Researcher: The surface this nanobody covers on bacterial ribosome-binding factor A spans several strands, with neighbouring loops and helices.

The target sequence is: MSKMRAERVGEQMKKELMDIINNKVKDPRIGFITITDVQVTNDLSLAKVYLTVLGNEKEVDDTFKALEKAKGFIKSELGSRMRLRIVPELQFEYDHSIEYGNKIEKMIQDLHKKD

The starting binder is: QVQLQESGGGLVQAGGSLRLSCAASGSILSIYIMGWYRQAPGKEREFVAAIDSDGYTKYADSVKGRFTISRDNAKNTVYLQMNSLKPEDTAVYYCAVVALVRGIRTYWGQGTQVTVSS

The predicted pose of the binder on its target:
């Protein structure tokens, strides 16, 4: 039961955070982001927010620094929109998708070994 | 490798319209964000507009209400409809795409010139 609630909360958080970060945080250092996944713990104490950012490495770094600075505002907006008494702690992470890429690369290498 | 093919630039009189296109091709596993930047001579590159895979958009204040970004996911193509063009819109317009190839990164087009005459 709590697993299904955490999953539903994560899906709704994804939608709300997209609007909050891209349109309500008024920090010009924040580039355009998209959230690829939100993983919420079963007790709703922590939300890992995986995202990627349009721009070069400096623009990505600046975005994450600005997100940390704006975290209080983001949590306040999120709590209001989702009607949460306690908003999960937000942990912003860049989605590298390295495991997926490594898996595909290995499959390609395995196909070419017979050469 | 990712290839970004921009088109639709050119010369237009103030008040006119242009539609830019950028098609992404190559060994792409996923496209997360497609967008446009521009750079006028002697100025820094600036953000114009972006759209994600779910259709969520953002615009620079200087172009809101005049420019519309859209994408065709089946063709991996982003469009920028530019209406009510001003001489200040004169710039090289660059397509930018956040895509998964071996990892996730931003890829940049070579640019297309837009010139708005007064």
């Amino acid at each position: 039961m709590s697993k299904m609630r955490a999953e539903r909360v994560g899906e709704q958080m994804k939608k709300e955070l997209m609007d909050i970060i891209n349109n309500k945080v008024k920090d010009p250092r924040i580039g355009f982001i998209t959230i690829t996944d939100v993983q919420v713990t079963n007790d709703l104490s922590l939300a890992k927010v995986y995202l990627t950012v349009l721009g070069n490495e400096k623009e990505v770094d600046d975005t994450f620094k600005a997100l940390e600075k704006a975290k209080g505002f983001i949590k306040s907006e999120l709590g209001s929109r989702m009607r949460l008494r306690i908003v999960p702690e937000l942990q912003f992470e860049y989605d590298h998708s390295i495991e997926y890429g490594n898996k595909i690369e290995k499959m390609i290498q395995d196909l070419h070994k017979k050469d | 490798q990712v290839q970004l093919q921009e088109s639709g630039g050119g010369l237009v009189q103030a008040g006119g319209s242009l539609r830019l296109s950028c098609a992404a091709s190559g060994s792409i596993l996923s496209i997360y964000i497609m967008g446009w930047y521009r750079q006028a001579p002697g100025k820094e590159r600036e953000f114009v507009a972006a759209i994600d895979s779910d259709g969520y958009t953002k615009y620079a204040d200087s172009v809101k209400g005049r420019f519309t970004i859209s994408r065709d996911n089946a063709k991996n193509t982003v469009y920028l409809q530019m209406n009510s063009l001003k001489p200040e819109d004169t710039a090289v317009y660059y397509c930018a795409v956040v895509a998964l190839v071996r990892g996730i990164r931003t890829y940049w087009g070579q640019g297309t010139q837009v010139t708005v005459s007064s």

Modeller: All structures and binding effects here are computed predictions, not measurements. Numbering runs sequentially along each chain, without an antibody scheme, and replacements always refer to the binder.

Researcher: Is p.Val98Ile + p.Thr106Leu, in CDR3, a better binder than the start?

Modeller: No, it's predicted to be far poorer. Ile98 adds target Val53 to its Thr52 and Leu54 contacts, but Leu106 lacks the hydroxyl that hydrogen-bonds to the target's Gly55 backbone. Binder Arg45 also loses its salt bridge to target Glu59.

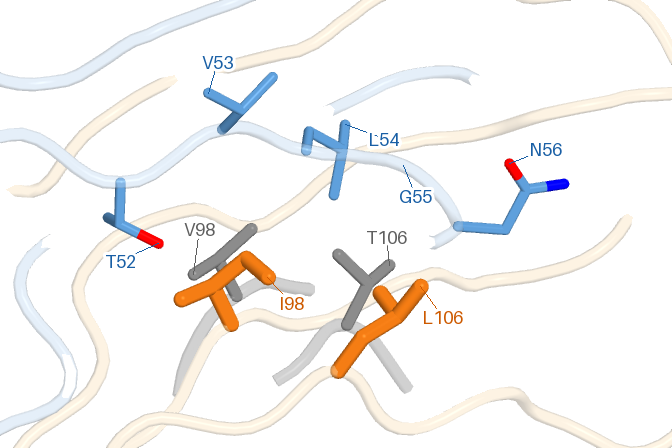
p.Val98Ile + p.Thr106Leu, old side chains gray and new orange, with target Thr52, Leu54 and Gly55 in blue. In every panel, a dashed line is a polar contact in that particular model; the description keeps to bonds found in a majority of the models.

Researcher: Is p.Ile33Phe + p.Ile104Lys stronger or weaker?

Modeller: Much weaker, with no reliable predicted placement. Binder Ile33, in CDR1, ordinarily contacts target Phe32 and Leu54, and Ile104, in CDR3, meets target Thr52. Added bulk or charge may fit poorly.

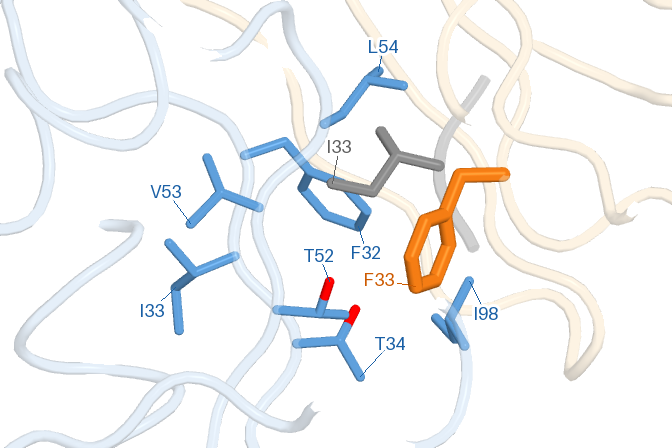
p.Ile33Phe beside target Phe32, Thr34 and Leu54.

Researcher: Does p.Ile104His + p.Thr106Ser improve binding?

Modeller: No, predicted binding is far worse. The original residues lie against target Thr52 and Gly55 respectively. This candidate has no dependable pose, leaving the cause unclear.

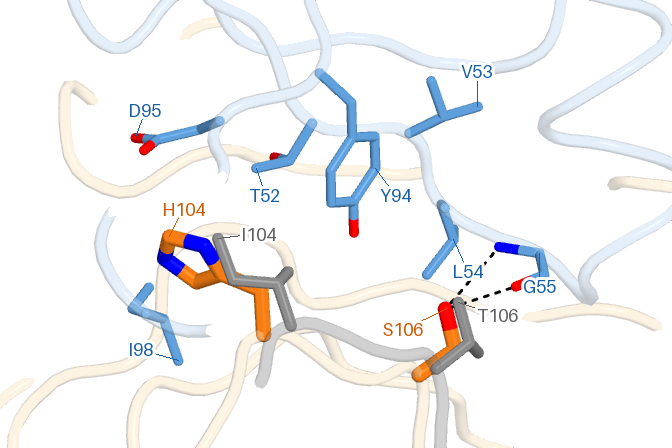
p.Ile104His + p.Thr106Ser beside target Thr52, Gly55 and Asp95.

Researcher: p.Tyr56Leu + p.Thr106Ile binds about as well as the running best: true or false?

Modeller: False; it's modelled as far worse, its position uncertain. Leucine cannot reproduce the hydrogen bonds from CDR2's Tyr56 to target Asp19 and Asn23, nor isoleucine the one to target Gly55, which may explain it.

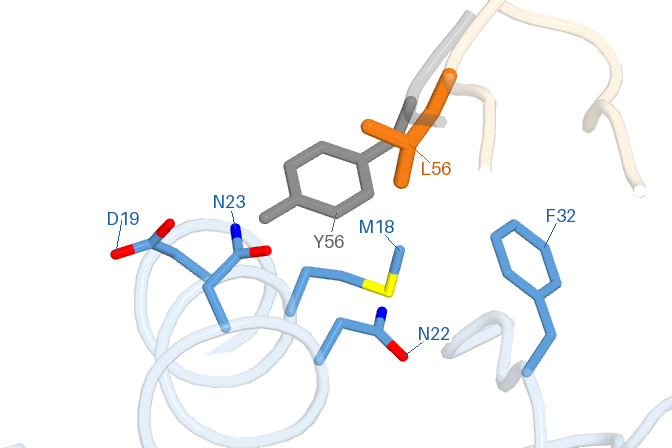
p.Tyr56Leu beside target Asp19, Asn23 and Phe32.

Researcher: Would p.Ala96Asp + p.Ile104Pro make the complex more or less stable?

Modeller: Much less stable in prediction, with no settled arrangement. CDR3's Ala96 grazes target Leu54, an unpromising neighbour for a charge, and proline may distort the loop near target Asp95.

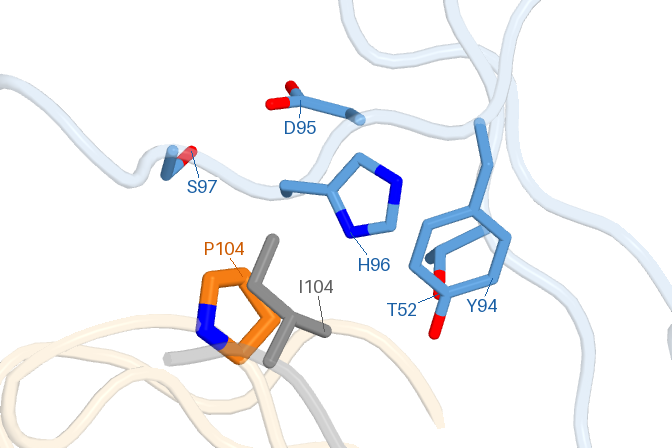
p.Ile104Pro, overlaid on the earlier pose, beside target Thr52 and Asp95.

Researcher: Is p.Asp52Leu + p.Leu100Ile a better binder?

Modeller: No, it's expected to be far poorer, and its placement is unresolved. Leucine cannot keep the hydrogen bond from CDR2's Asp52 to target Thr34. CDR3's Leu100 only brushes target Ser97, but either replacement could be responsible.

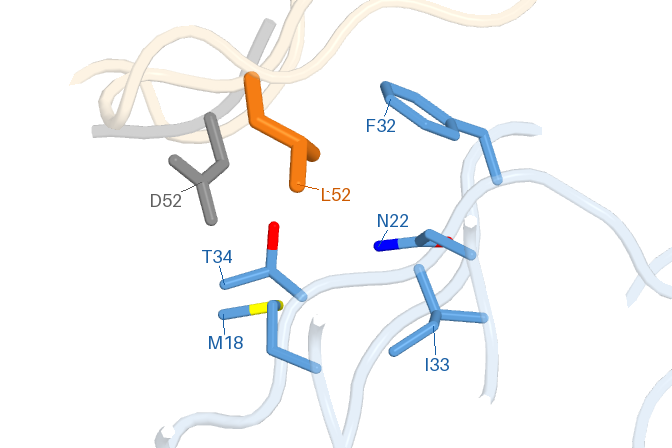
p.Asp52Leu beside target Phe32 and Thr34.

Researcher: Which describes p.Tyr32Trp + p.Leu100Val, stronger or weaker?

Modeller: Weaker, by prediction. In CDR1, the larger Trp32 keeps target Thr36 but loses Thr52. Both new residues reach target Ile98, while binder Ile104 leaves target Asp95, suggesting an unfavorable shift in packing.

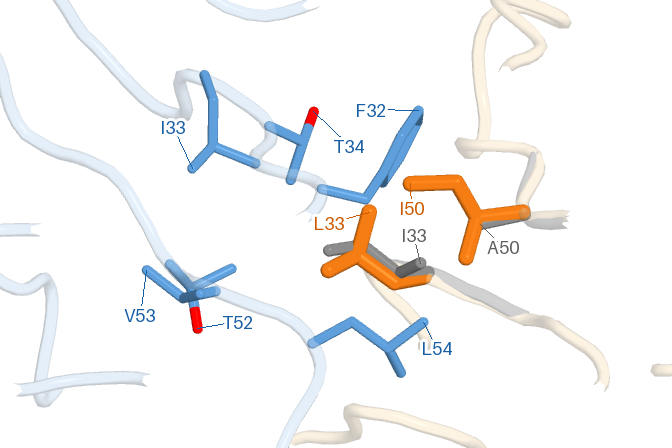
p.Ile33Leu + p.Ala50Ile, overlaid on the earlier pose, beside target Phe32 and Leu54.

Researcher: And p.Ile33Leu + p.Ala50Ile, which precedes that candidate in the series: does it improve binding?

Modeller: No, computed binding is far worse, without a trustworthy pose. Binder Ile33 and CDR2's Ala50 both rest against target Phe32, so altered branching or extra bulk may crowd that ring. The start remains the running best over both this and p.Tyr32Trp + p.Leu100Val.

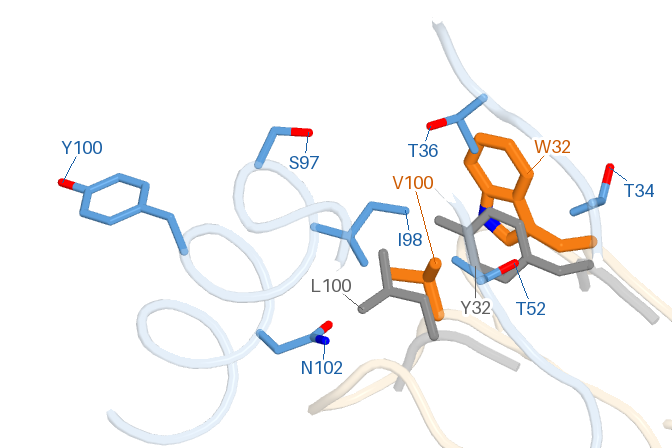
p.Tyr32Trp + p.Leu100Val beside target Thr36, Thr52 and Ile98.

Researcher: p.Tyr32Arg + p.Ile33Gly roughly matches the running best: true or false?

Modeller: True, as modelled, and it isn't kept. Gly33 gives up most of isoleucine's packing, but Arg32 makes a backbone hydrogen bond with target Thr34. Framework Tyr37 bonds to target Leu54's backbone and binder Phe47 meets target Phe32, perhaps compensating.

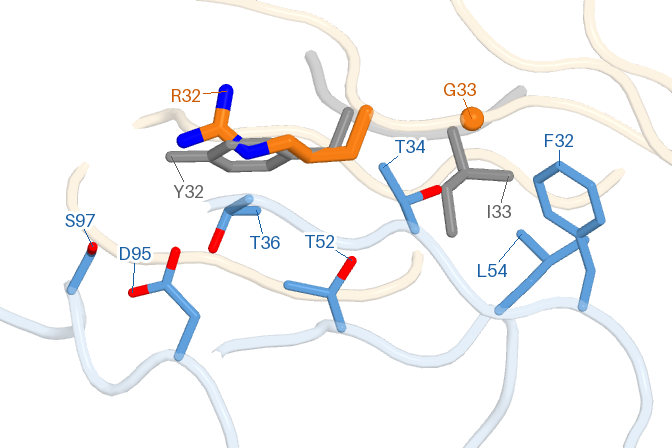
p.Tyr32Arg + p.Ile33Gly beside target Thr34, Thr36 and Leu54.

Researcher: Would p.Gly103Arg + p.Ile104Thr make the complex more or less stable?

Modeller: More stable in prediction, so this becomes the running best. In CDR3, Arg103 packs against and hydrogen-bonds to target His96, where glycine has no steady contact. Thr104 keeps target Thr52, bonds to the backbone of target Asp95 and His96, and pairs backbone to backbone with His96. Polar groups seem to suit this loop, though neither replacement is isolated.

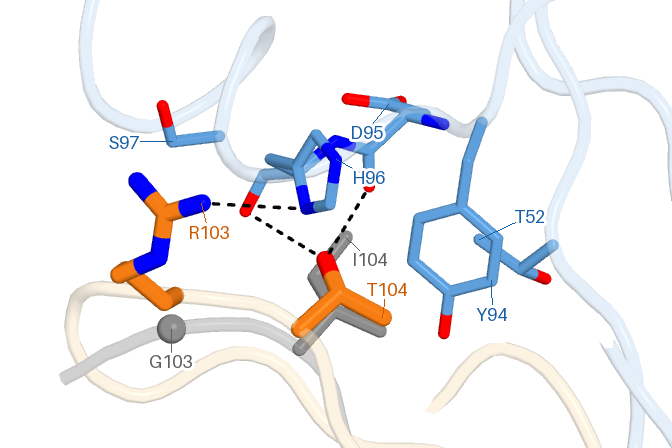
p.Gly103Arg + p.Ile104Thr beside target Tyr94, Asp95 and His96.

Researcher: Is p.Leu29Trp + p.Tyr32Thr better than this new running best?

Modeller: No, they're predicted to be on par, and it isn't adopted. CDR1's Trp29 loses leucine's packing against target Glu99 and Tyr100. Thr32 trades tyrosine's packing and bond to target Glu99 for a hydrogen bond to target Thr52, possibly offsetting the losses.

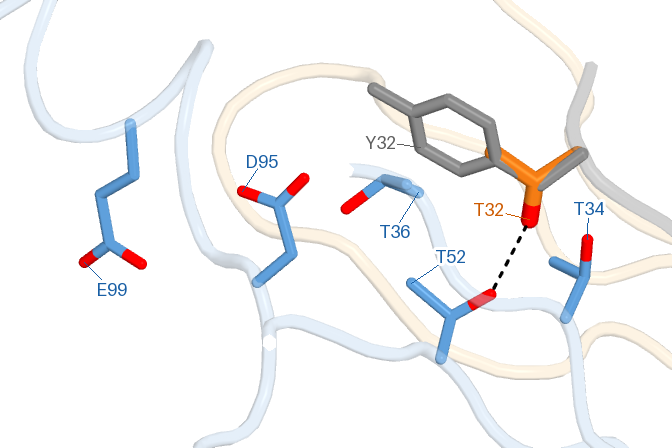
p.Tyr32Thr beside target Thr36, Thr52 and Glu99.

Researcher: Is p.Gly35Glu + p.Asp52Tyr stronger or weaker?

Modeller: Far weaker as computed, with no clear placement. CDR1's Gly35 skims target Leu54, where a carboxylate may be unwelcome, and tyrosine may be too large to keep Asp52's bond to target Thr34.

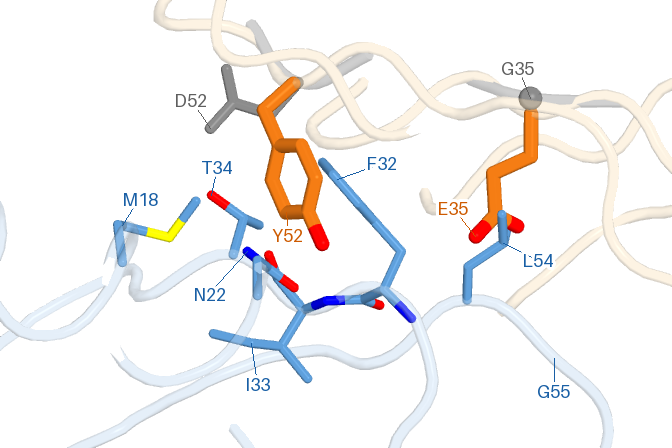
p.Gly35Glu + p.Asp52Tyr, overlaid on the earlier pose, beside target Thr34 and Leu54.

Researcher: Does p.Ala96Phe + p.Leu100Asn help?

Modeller: No, expected binding falls sharply and the pose is uncertain. In the running best, Ala96 contacts target Leu54, and Leu100 contacts target Glu99 and Tyr100. Phenylalanine may crowd the first site, while asparagine offers the second less nonpolar surface.

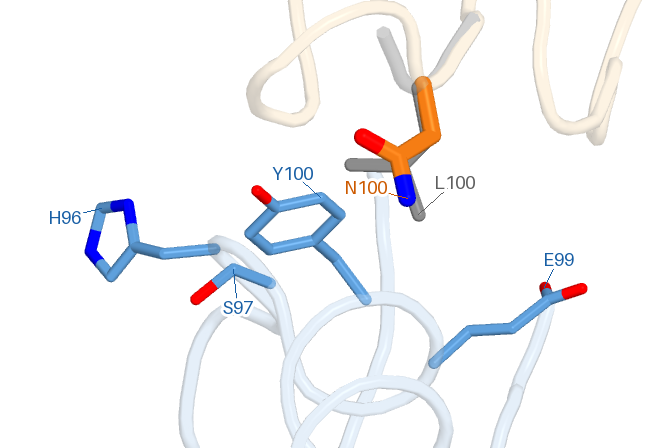
p.Leu100Asn, overlaid on the earlier pose, beside target Glu99 and Tyr100.

Researcher: p.Tyr32Asn + p.Ala50Arg leaves binding about equal: true or false?

Modeller: False; it's predicted to be far worse, with no reliable structure. Tyr32 contacts target Thr36, Thr52 and Glu99, yet some candidates tolerate its loss. That casts suspicion, without proof, on the long, charged Arg50 beside target Phe32.

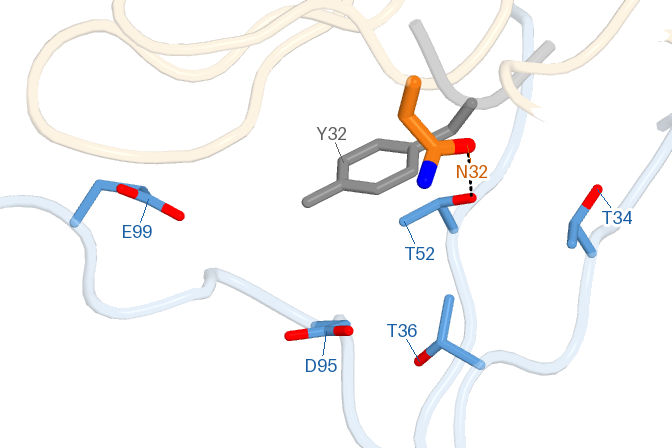
p.Tyr32Asn beside target Thr36, Thr52 and Glu99.

Researcher: Would p.Ile51Tyr + p.Arg103Gln raise or lower the complex's stability?

Modeller: Lower it, according to the prediction. CDR2 position 51 hardly reaches target Phe32 either way. Gln103 loses arginine's hydrogen bond and packing with target His96, and binder Lys58 loses target Asn22; both losses may contribute.

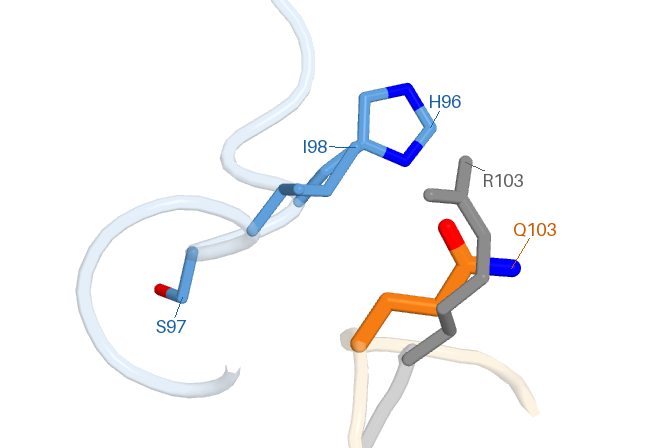
p.Arg103Gln beside target His96 and Ile98.

Researcher: Is p.Arg102Lys + p.Thr104Ser a better binder?

Modeller: Yes, it's predicted to be better, and both replacements carry forward. CDR3's Lys102 still lies against target Tyr100 but loses arginine's hydrogen bond. Ser104 keeps the bonds to the target's Asp95 and His96 backbone while shedding contact with Thr52 and Tyr94. Framework Trp108 gains target Asn56, but the contacts don't clearly explain the improvement.

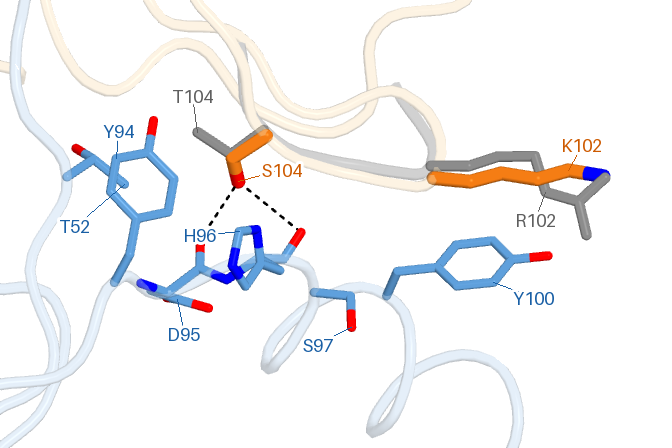
p.Arg102Lys + p.Thr104Ser beside target Asp95, His96 and Tyr100.

Researcher: Is p.Lys58Ser + p.Thr106His stronger or weaker?

Modeller: Much weaker in the model, with its placement in doubt. CDR2's Lys58 and CDR3's Thr106 bond to the target backbone at Asn22 and Gly55 respectively. Serine may be too short and histidine too bulky to substitute.

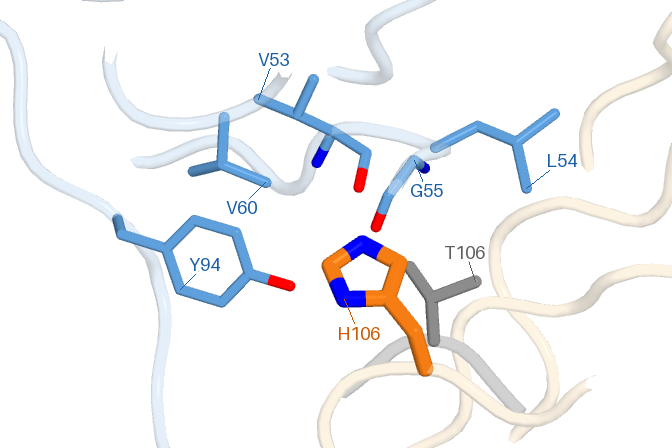
p.Thr106His, overlaid on the earlier pose, beside target Leu54 and Gly55.

Researcher: Does p.Gly35Lys + p.Leu100Phe improve the binder?

Modeller: No, predicted binding is far worse, and no convincing pose emerges. Lysine brings bulk and charge near target Leu54, while phenylalanine may fit target Glu99 and Tyr100 less well than leucine.

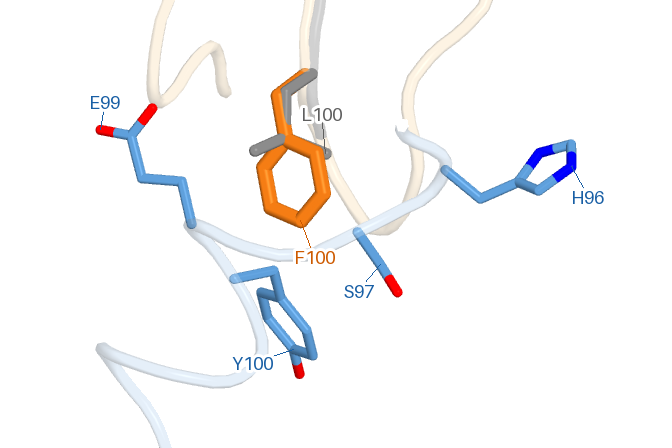
p.Leu100Phe, overlaid on the earlier pose, beside target Glu99 and Tyr100.

Researcher: p.Ala50Trp + p.Asp52Tyr binds about as well as the running best: true or false?

Modeller: False; computed binding is far worse, with no secure placement. Both original residues contact target Phe32, so two large rings probably crowd it and disrupt the bond to target Thr34.

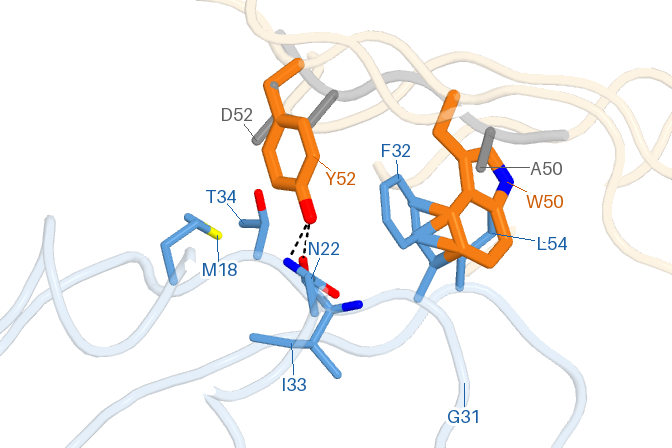
p.Ala50Trp + p.Asp52Tyr beside target Phe32 and Thr34.

Researcher: Which design is best overall?

Modeller: The one carrying p.Arg102Lys + p.Gly103Arg + p.Ile104Ser, predicted to bind far better than the start.

Its sequence is: QVQLQESGGGLVQAGGSLRLSCAASGSILSIYIMGWYRQAPGKEREFVAAIDSDGYTKYADSVKGRFTISRDNAKNTVYLQMNSLKPEDTAVYYCAVVALVKRSRTYWGQGTQVTVSS

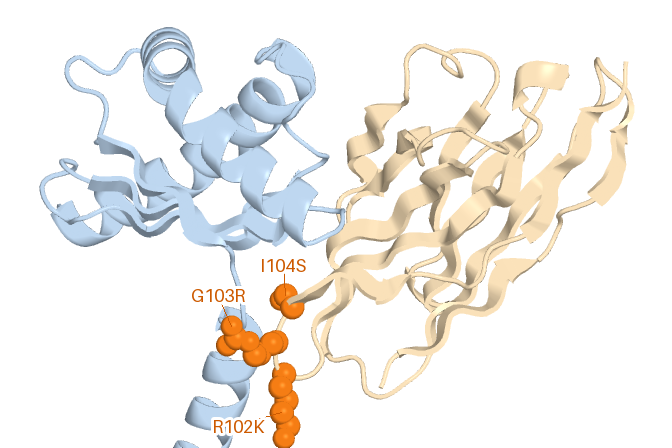
The final complex, target pale blue and binder pale orange, with side chains differing from the start as orange spheres.

Researcher: What does this target want from a binder?

Modeller: The predictions favor a small hydroxyl side chain at binder position 104 for the target's Asp95 and His96 backbone, with binder Arg103 against that histidine. They favor compact nonpolar residues over target Phe32 and Leu54, supplied by binder Ile33, Ala50, Ala96 and Val98, surrounded by hydrogen bonds from binder Asp52, Tyr56, Lys58 and Thr106.

Binder positions 29, 32 and 33 tolerate some changes. The predictions argue against bulk or charge at 35, 50 and 96, and against replacing Asp52 or Thr106. Because every candidate pairs two replacements, each single-position preference remains an inference.